# Binding a helical surface on a putative Pectinatus phage protein

The target is a putative phage protein from Pectinatus with a predicted role in DNA packaging, and the sequence used may be a single domain of it. The site poses a mixed chemical problem: small and nonpolar helical residues lie among acidic and basic side chains. A binder has to cover the nonpolar surface while accommodating charges of both signs.

Target sequence: MIVEITETKTYLRVDGDYDDALIKGLMLAGQEICLGILRVEESEADAKNEQLRTAIFYAVSYLYEHREEADHAALVRTLKALLSSIRKEAF

Starting 65-residue minibinder: MTEEQKKRIRKAVNQFLSAVYQVFFEILLAIEDDEEKRREVRRLIRDFDDAYLDFVDEVERIINQ

Predicted structure:
């Protein structure tokens, strides 16, 4: 997994363990959407890439706060913008 | 076509796209440690993302005629 639960909870400003199962599910879902946007497998992704890590944290934070009212299309557009510098390009 | 009519159409397109992406997210939330299923969903995300751009472009072309 590209991000870890402890750092994710720090990003979310969550102190307890009450939501750990939900947060882990969101971390995995956010990761898979970002990998899909990048057209890469997890083994091909650079787990230390700050833009990829930021995109995953953004997805988790958005869905943690807004899951019932989420605008998933807007979320994906934001993720694509965050990931735009690491997608493969033709020069 | 009026700008308000275009706005309603674009809102409907956004609602459709959001529902499809929600399907992907909900499947991913339900999958436990099954890397093969995750890879299959990742492929669906990629394939959907490629296909919908043509759809959205055609909607925009039609409503801006």
């Amino acid at each position: 997994m590209i991000v870890e639960i402890t750092e994710t909870k720090t990003y979310l400003r969550v102190d307890g363990d009450y939501d750990d199962a939900l947060i882990k599910g969101l971390m995995l879902a956010g990761q898979e959407i970002c990998l899909g946007i990048l057209r890469v497998e997890e083994s091909e992704a650079d787990a230390k890439n700050e833009q990829l890590r930021t995109a995953i944290f953004y997805a988790v934070s958005y869905l943690y706060e807004h899951r019932e009212e989420a605008d998933h299309a807007a979320l994906v557009r934001t993720l694509k913008a965050l990931l735009s510098s690491i997608r493969k390009e033709a020069f | 076509m009026t700008e308000e009519q275009k706005k309603r159409i674009r809102k409907a397109v956004n609602q459709f796209l959001s529902a499809v992406y929600q399907v992907f997210f909900e499947i991913l939330l339900a999958i436990e440690d099954d890397e093969e299923k995750r890879r299959e969903v990742r492929r669906l995300i990629r394939d959907f993302d490629d296909a919908y751009l043509d759809f959205v472009d055609e909607v925009e072309r039609i409503i801006n005629q």

Every structure here, and every gain, loss or lack of change in affinity, is a computed estimate and not a measurement.

The binder meets the site with two helices. Helix 1 lies against target residues including A29, I33 and H72, while helix 2 reaches target E32, R39, E41 and K80. All replacements are in the binder. Each variant is made from and compared with the working design, the best one up to that point.

## 1. S18N, R38Q and R39N

In helix 1, S18 hydrogen-bonds to target D71 and the backbone of A73. In helix 2, R38 rests against target L28 and forms a salt bridge with target E32, while binder R39 pairs with target E41.

The variant is expected to reduce affinity and is set aside. It cannot be placed reliably on the target, so its contacts are unknown. Removing two positive charges opposite acidic residues may contribute, as may lengthening the serine.

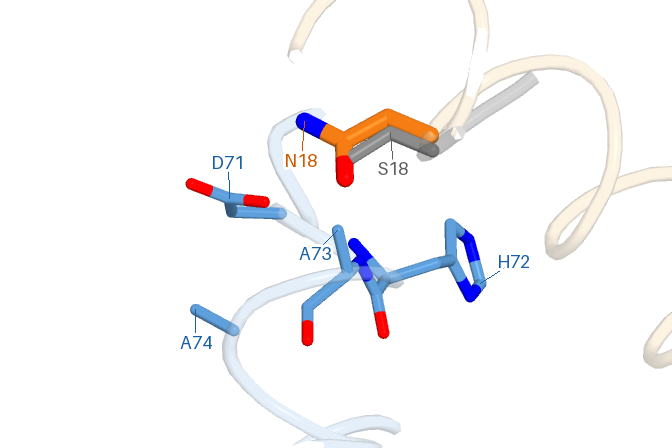
S18N is shown near target D71, H72, A73 and A74, with the variant laid onto the earlier pose, the old side chain gray, the new one orange and target residues blue. In every panel, a dashed line is a polar contact in that particular model; the description keeps to bonds found in a majority of the models.

## 2. Q22K, E32K and L53D

Q22, in helix 1, leans on target H72. Neither binder E32, in the loop, nor L53, in helix 2, has a steady partner.

Together these replacements are expected to enhance affinity, and all three enter the working design. K22 keeps the H72 contact, K32 grazes target L28, and D53 forms a salt bridge with target K80. That new pair is a plausible contributor, though it is not tested alone. The gain comes despite binder E35 now lying near the like-charged target E42.

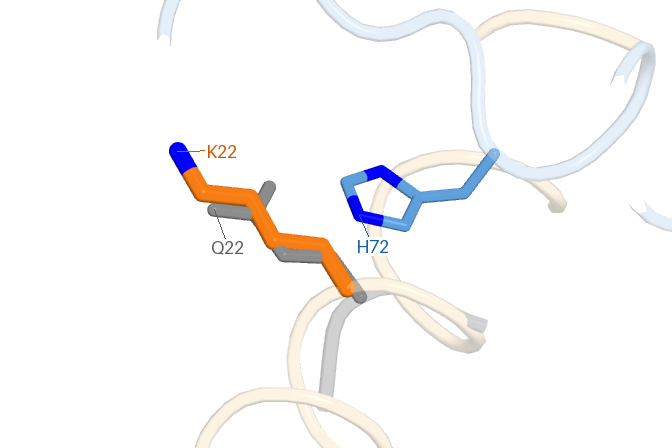
Q22K is shown beside target H72.

## 3. N14Q and F25M

Both positions are in helix 1. N14 hydrogen-bonds to target D71 and R77, and F25 sits against target L26, A29 and L63.

Reduced affinity is expected, and the working design stays. No dependable binding arrangement emerges. Both replacements keep the general chemistry but alter shape: glutamine extends the amide, and methionine exchanges a rigid ring for a flexible chain. Either could disturb the fit.

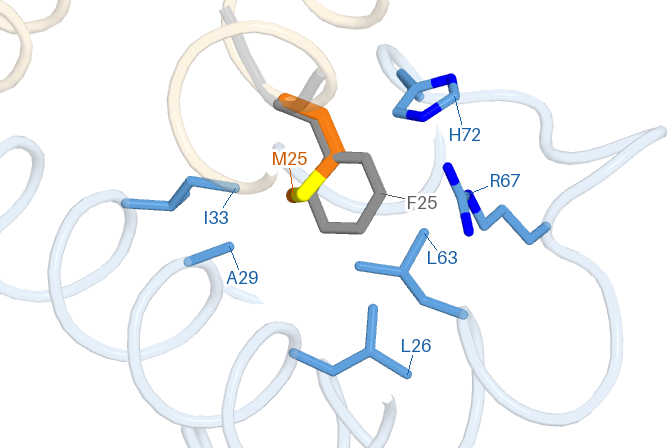
F25M is shown among target L26, A29, I33, L63, R67 and H72.

## 4. N14H and Y52S

N14 links target D71 and R77 through hydrogen bonds. Y52, in helix 2, only brushes target A73, R77 and K80.

Affinity is expected to remain about the same, so neither replacement is kept. H14 retains a bond to D71 and lies against D71 and A73, but loses the bond to R77. S52 has no steady contact. The two changes could each matter little, or they could cancel.

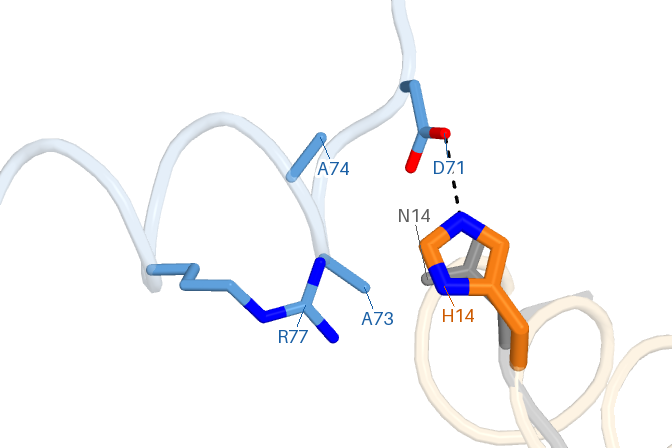
N14H is shown with target D71, A73, A74 and R77.

## 5. F25Y and R42K

F25 occupies the nonpolar patch at target L26, A29 and L63. R42, in helix 2, lies along target E32 and L35 and forms salt bridges with target E32 and E41.

This conservative-looking pair is expected to reduce affinity sharply and is dropped. The modelled placement is too uncertain to read contacts from. Tyrosine may push a hydroxyl into nonpolar surroundings, and lysine, though still positive, lacks the broad guanidinium group that helps arginine engage several carboxylates.

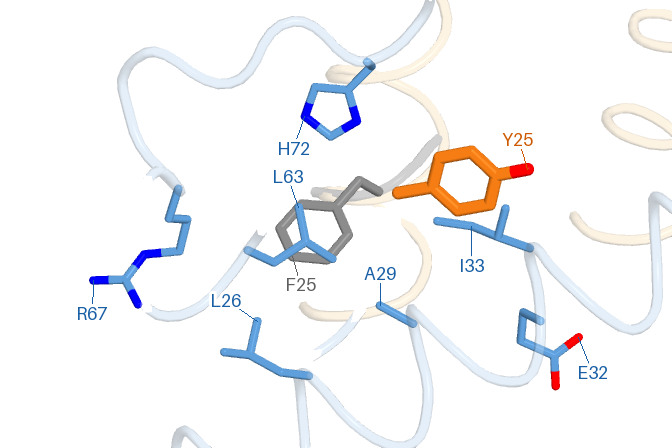
F25Y is shown among target L26, A29, E32, I33, L63, R67 and H72.

## 6. K22Q and E26I

K22 contacts target H72, and E26, one turn along helix 1, forms a salt bridge with target R67.

The expected effect is reduced affinity, leaving the working design unchanged. Q22 still meets H72, but I26 finds no steady partner. Binder N14 and S18 also lose their bonds to target D71, and Y21 loses its contact with H72. Losing the R67 pair may loosen helix 1, although K22Q could share the responsibility.

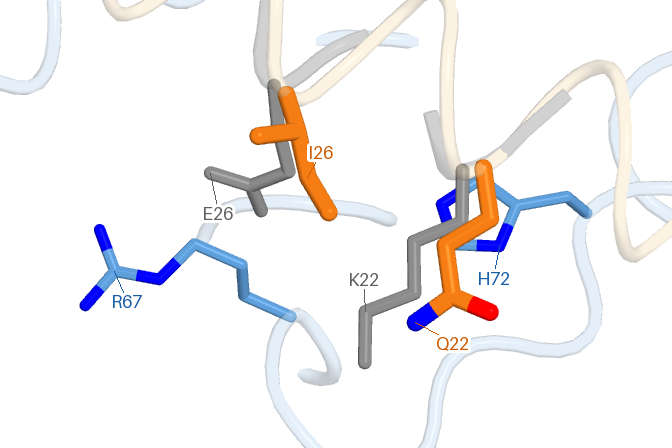
K22Q and E26I are shown with target R67 and H72.

## 7. E40K and D49T

Both positions are in helix 2. E40 has no steady target contact, whereas D49 lies against target R39 and forms salt bridges with it and with target K80.

The pair is expected to enhance affinity greatly, and both replacements are carried forward. K40 has no steady partner, and T49 only skims K80. Elsewhere, binder R43 gains a salt bridge to target E41 and I45 gains contact with target G36, while Y21 loses contact with target H72.

The replaced residues' own contacts do not explain the gain. Helix 2 may seat better, or its more positive charge may suit the nearby target glutamates.

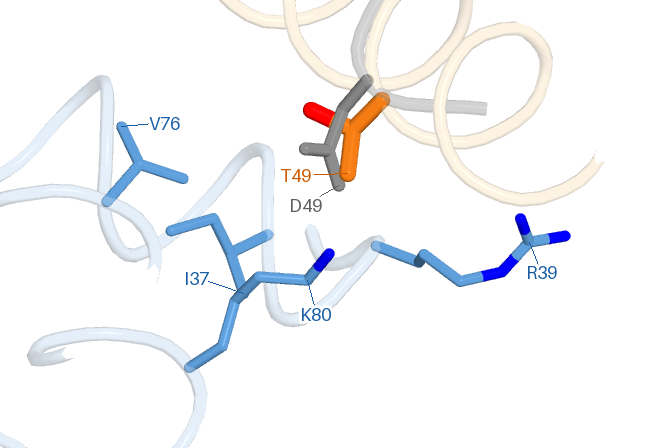
D49T is shown with target I37, R39, V76 and K80.

## 8. K22Q and T49D

These replacements restore two starting residues. Beforehand, K22 rests on target H72 and T49 lightly touches target K80.

The double reversion is expected to reduce affinity and is not retained. Q22 keeps the H72 contact, and D49 forms salt bridges with target R39, K80 and R87. However, binder R43 loses target E41, and R46 loses target G36.

Aspartate at 49 may win its own pairs at the expense of contacts elsewhere on the helix, which would fit the preceding variant. K22Q prevents a firm attribution, but added salt bridges evidently do not guarantee a better prediction.

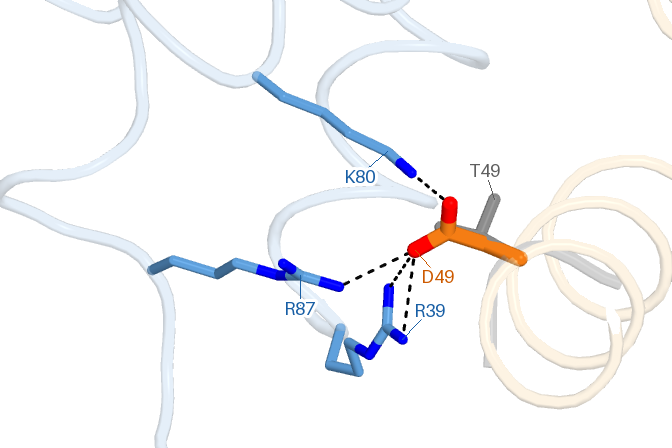
T49D is shown with target R39, K80 and R87.

## 9. I45V and F55L

In helix 2, I45 sits against target I33 and G36, and F55 has no steady contact with the target.

Enhanced affinity is expected, and the working design takes both replacements. V45 keeps the same partners, and L55 remains without one. On helix 1, Y21 regains target H72 and L29 gains target A29. Smaller nonpolar side chains may let the helices settle more comfortably, but the effect could come from either position.

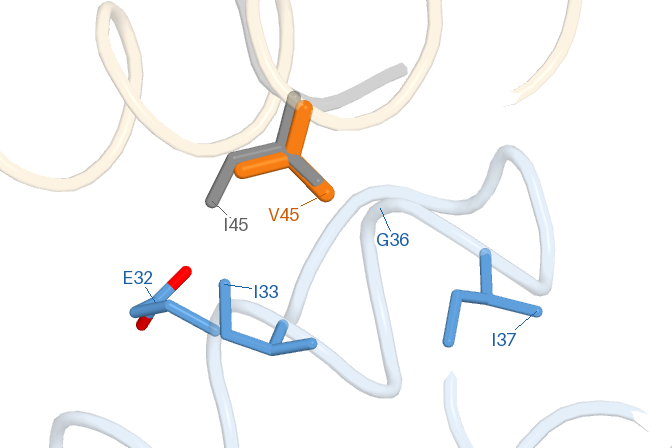
I45V is shown with target E32, I33, G36 and I37.

## 10. S18L and L28M

S18 hydrogen-bonds to target D71 and the backbone of H72, and touches A73. Binder L28, also in helix 1, lies against target A29, E32 and I33.

A large reduction in affinity is expected, so both original residues stay. The variant has no trustworthy modelled position. Leucine cannot make serine's side-chain hydrogen bonds and needs more room. A size limit would also fit the S18N variant, though neither isolates position 18, and methionine at 28 may carry its own cost.

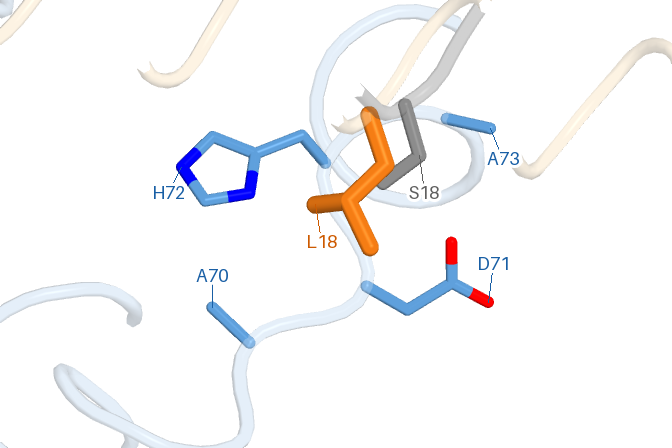
S18L is shown near target A70, D71, H72 and A73.

## 11. L17Y, L29I and R42A

In helix 1, L17 grazes target A73, and L29 covers target G25, L26 and A29. R42 pairs with target E32, E41 and E42 and rests against L35.

These replacements are expected to reduce affinity substantially, and none is kept. Y17 makes fuller contact with A73, I29 loses A29, and A42 only lies against target E32. Binder R38 also loses its salt bridge to target E42, and V45 loses target G36. A new pair between binder D33 and target K24 does not compensate. Dismantling the arginine network is the likeliest cause, though not an isolated one.

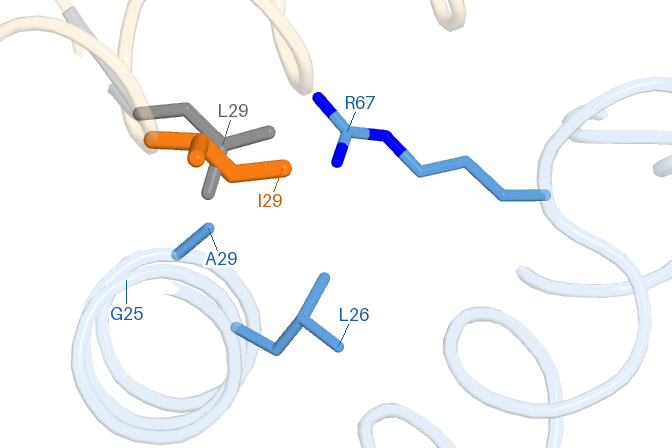
L29I is shown with target G25, L26, A29 and R67.

## 12. Y52S

Y52 makes only glancing contacts with target A73, V76, R77 and K80.

On its own, the replacement is expected to enhance affinity, and it joins the working design. S52 just reaches K80 and gains no partner, so contacts offer little explanation. The bulky ring may have hindered seating while contributing little itself. In variant 4, N14H may have masked this benefit, although the rest of the binder has also changed since then.

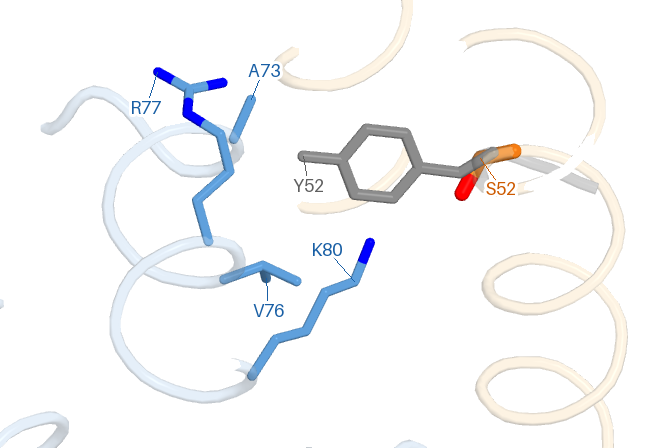
Y52S is shown with target A73, V76, R77 and K80.

## 13. F25G, R38E and D50Q

F25 now contacts target A29, I33, L63, H72 and L75. R38 rests on target L28 and pairs with target E32 and E42. D50, in helix 2, pairs with target R39 and R87.

Affinity is expected to be greatly reduced, and the variant is discarded. Its position on the target is unresolved. Each change has a plausible cost: glycine vacates the nonpolar patch and destabilizes helices, glutamate faces other acids, and glutamine cannot form salt bridges.

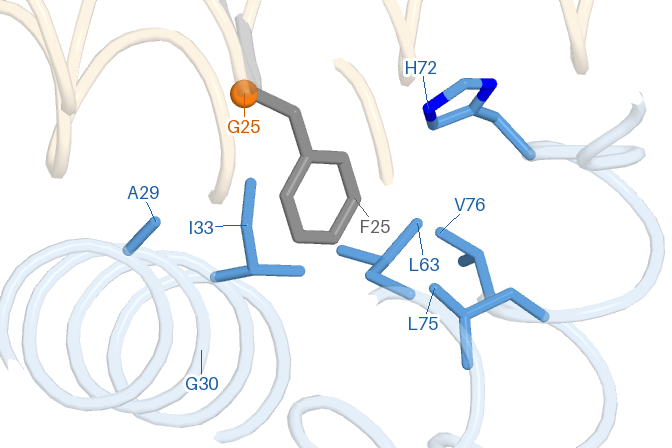
F25G, laid onto the earlier pose, is shown with target A29, G30, I33, L63, H72, L75 and V76.

## 14. L29P and R42Y

L29 lies over target G25, L26 and A29. R42 forms salt bridges with target E32, E41 and E42 and also contacts L35.

The pair is expected to reduce affinity severely, so the working design stands. No reliable complex is predicted. Proline lacks a backbone NH and may distort helix 1, while tyrosine offers no positive charge to the glutamates. All three variants that replace R42 fare much worse, though each carries other changes.

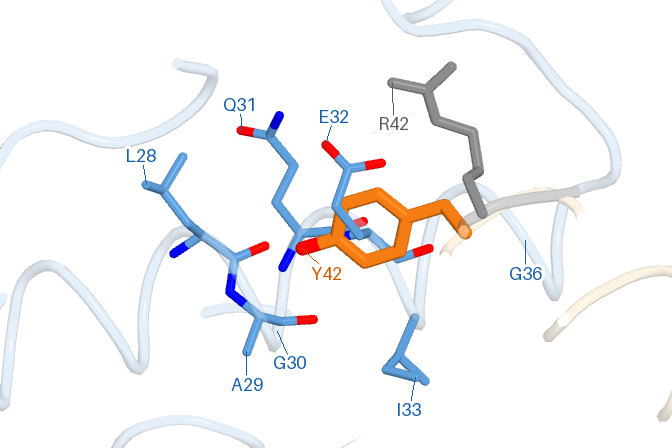
R42Y, laid onto the earlier pose, is shown with target L28, A29, G30, Q31, E32, I33 and G36.

## 15. E26R and R43D

Both replacements reverse a charge. E26 pairs with target R67, and R43, in helix 2, pairs with target E41.

The reversals are expected to reduce affinity and are not adopted. R26 has no steady contact, D43 sits near the like-charged E41, and binder R42 loses its bridge to target E42. Lost attraction and added repulsion probably both contribute.

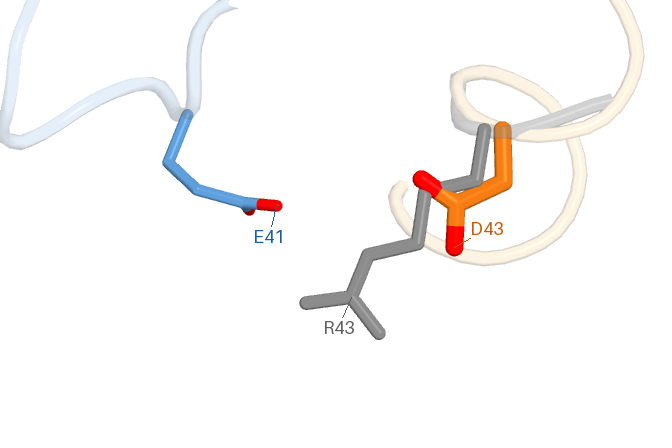
R43D is shown beside target E41.

## 16. F25H, E26A and R38Q

F25 fills the patch around target A29, I33, L63, H72 and L75. E26 pairs with target R67, while R38 contacts target L28 and pairs with target E32 and E42.

Here the expectation is a steep reduction in affinity, and the variant is set aside. Its binding geometry cannot be established. Histidine is smaller and more polar than phenylalanine, and the other replacements remove charged partners, so both packing and electrostatics probably suffer.

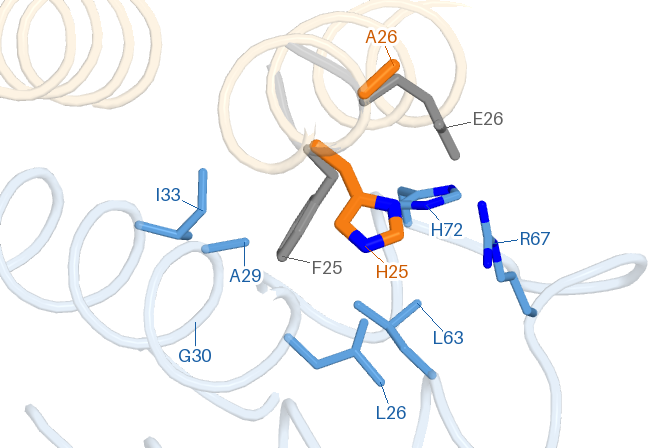
F25H and E26A, laid onto the earlier pose, are shown with target L26, A29, G30, I33, L63, R67 and H72.

## The resulting design

The best design overall is variant 12, which carries Q22K, E32K, E40K, I45V, D49T, Y52S, L53D and F55L. It is expected to enhance affinity greatly over the starting design, and its interface is predicted with confidence.

Final sequence: MTEEQKKRIRKAVNQFLSAVYKVFFEILLAIKDDEEKRRKVRRLVRDFTDASDDLVDEVERIINQ

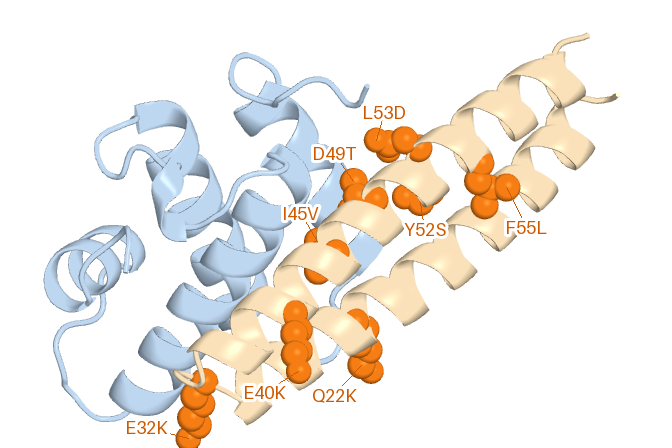
The final complex is shown with the target pale blue, the binder pale orange and side chains that differ from the start as orange spheres.

## What the predictions favor at this site

The predictions favor a nonpolar center built on binder F25, against target A29, I33, L63, H72 and L75. Binder Y21, L28, L29 and V45 extend that surface. Every variant replacing F25, whether with methionine, tyrosine, glycine or histidine, fares worse. Beside this center, compact polar residues appear to suit target D71 and its neighbors, with binder N14 and S18 supplying hydrogen bonds.

Around the edge, the favored design matches charges locally. Binder arginines at 38, 42 and 43 face the cluster of target E32, E41 and E42. Binder E26 meets target R67, while D50 and D53 share target R39, K80 and R87. It also has lysines at 22, 32 and 40, and small uncharged residues at 49 and 52.

The predictions argue against bulk at 18, proline at 29, removing or reversing the paired charges, and adding an acid at 49 simply because basic partners are within reach. Only Y52S is tested alone, so the other preferences remain inferences from combined replacements.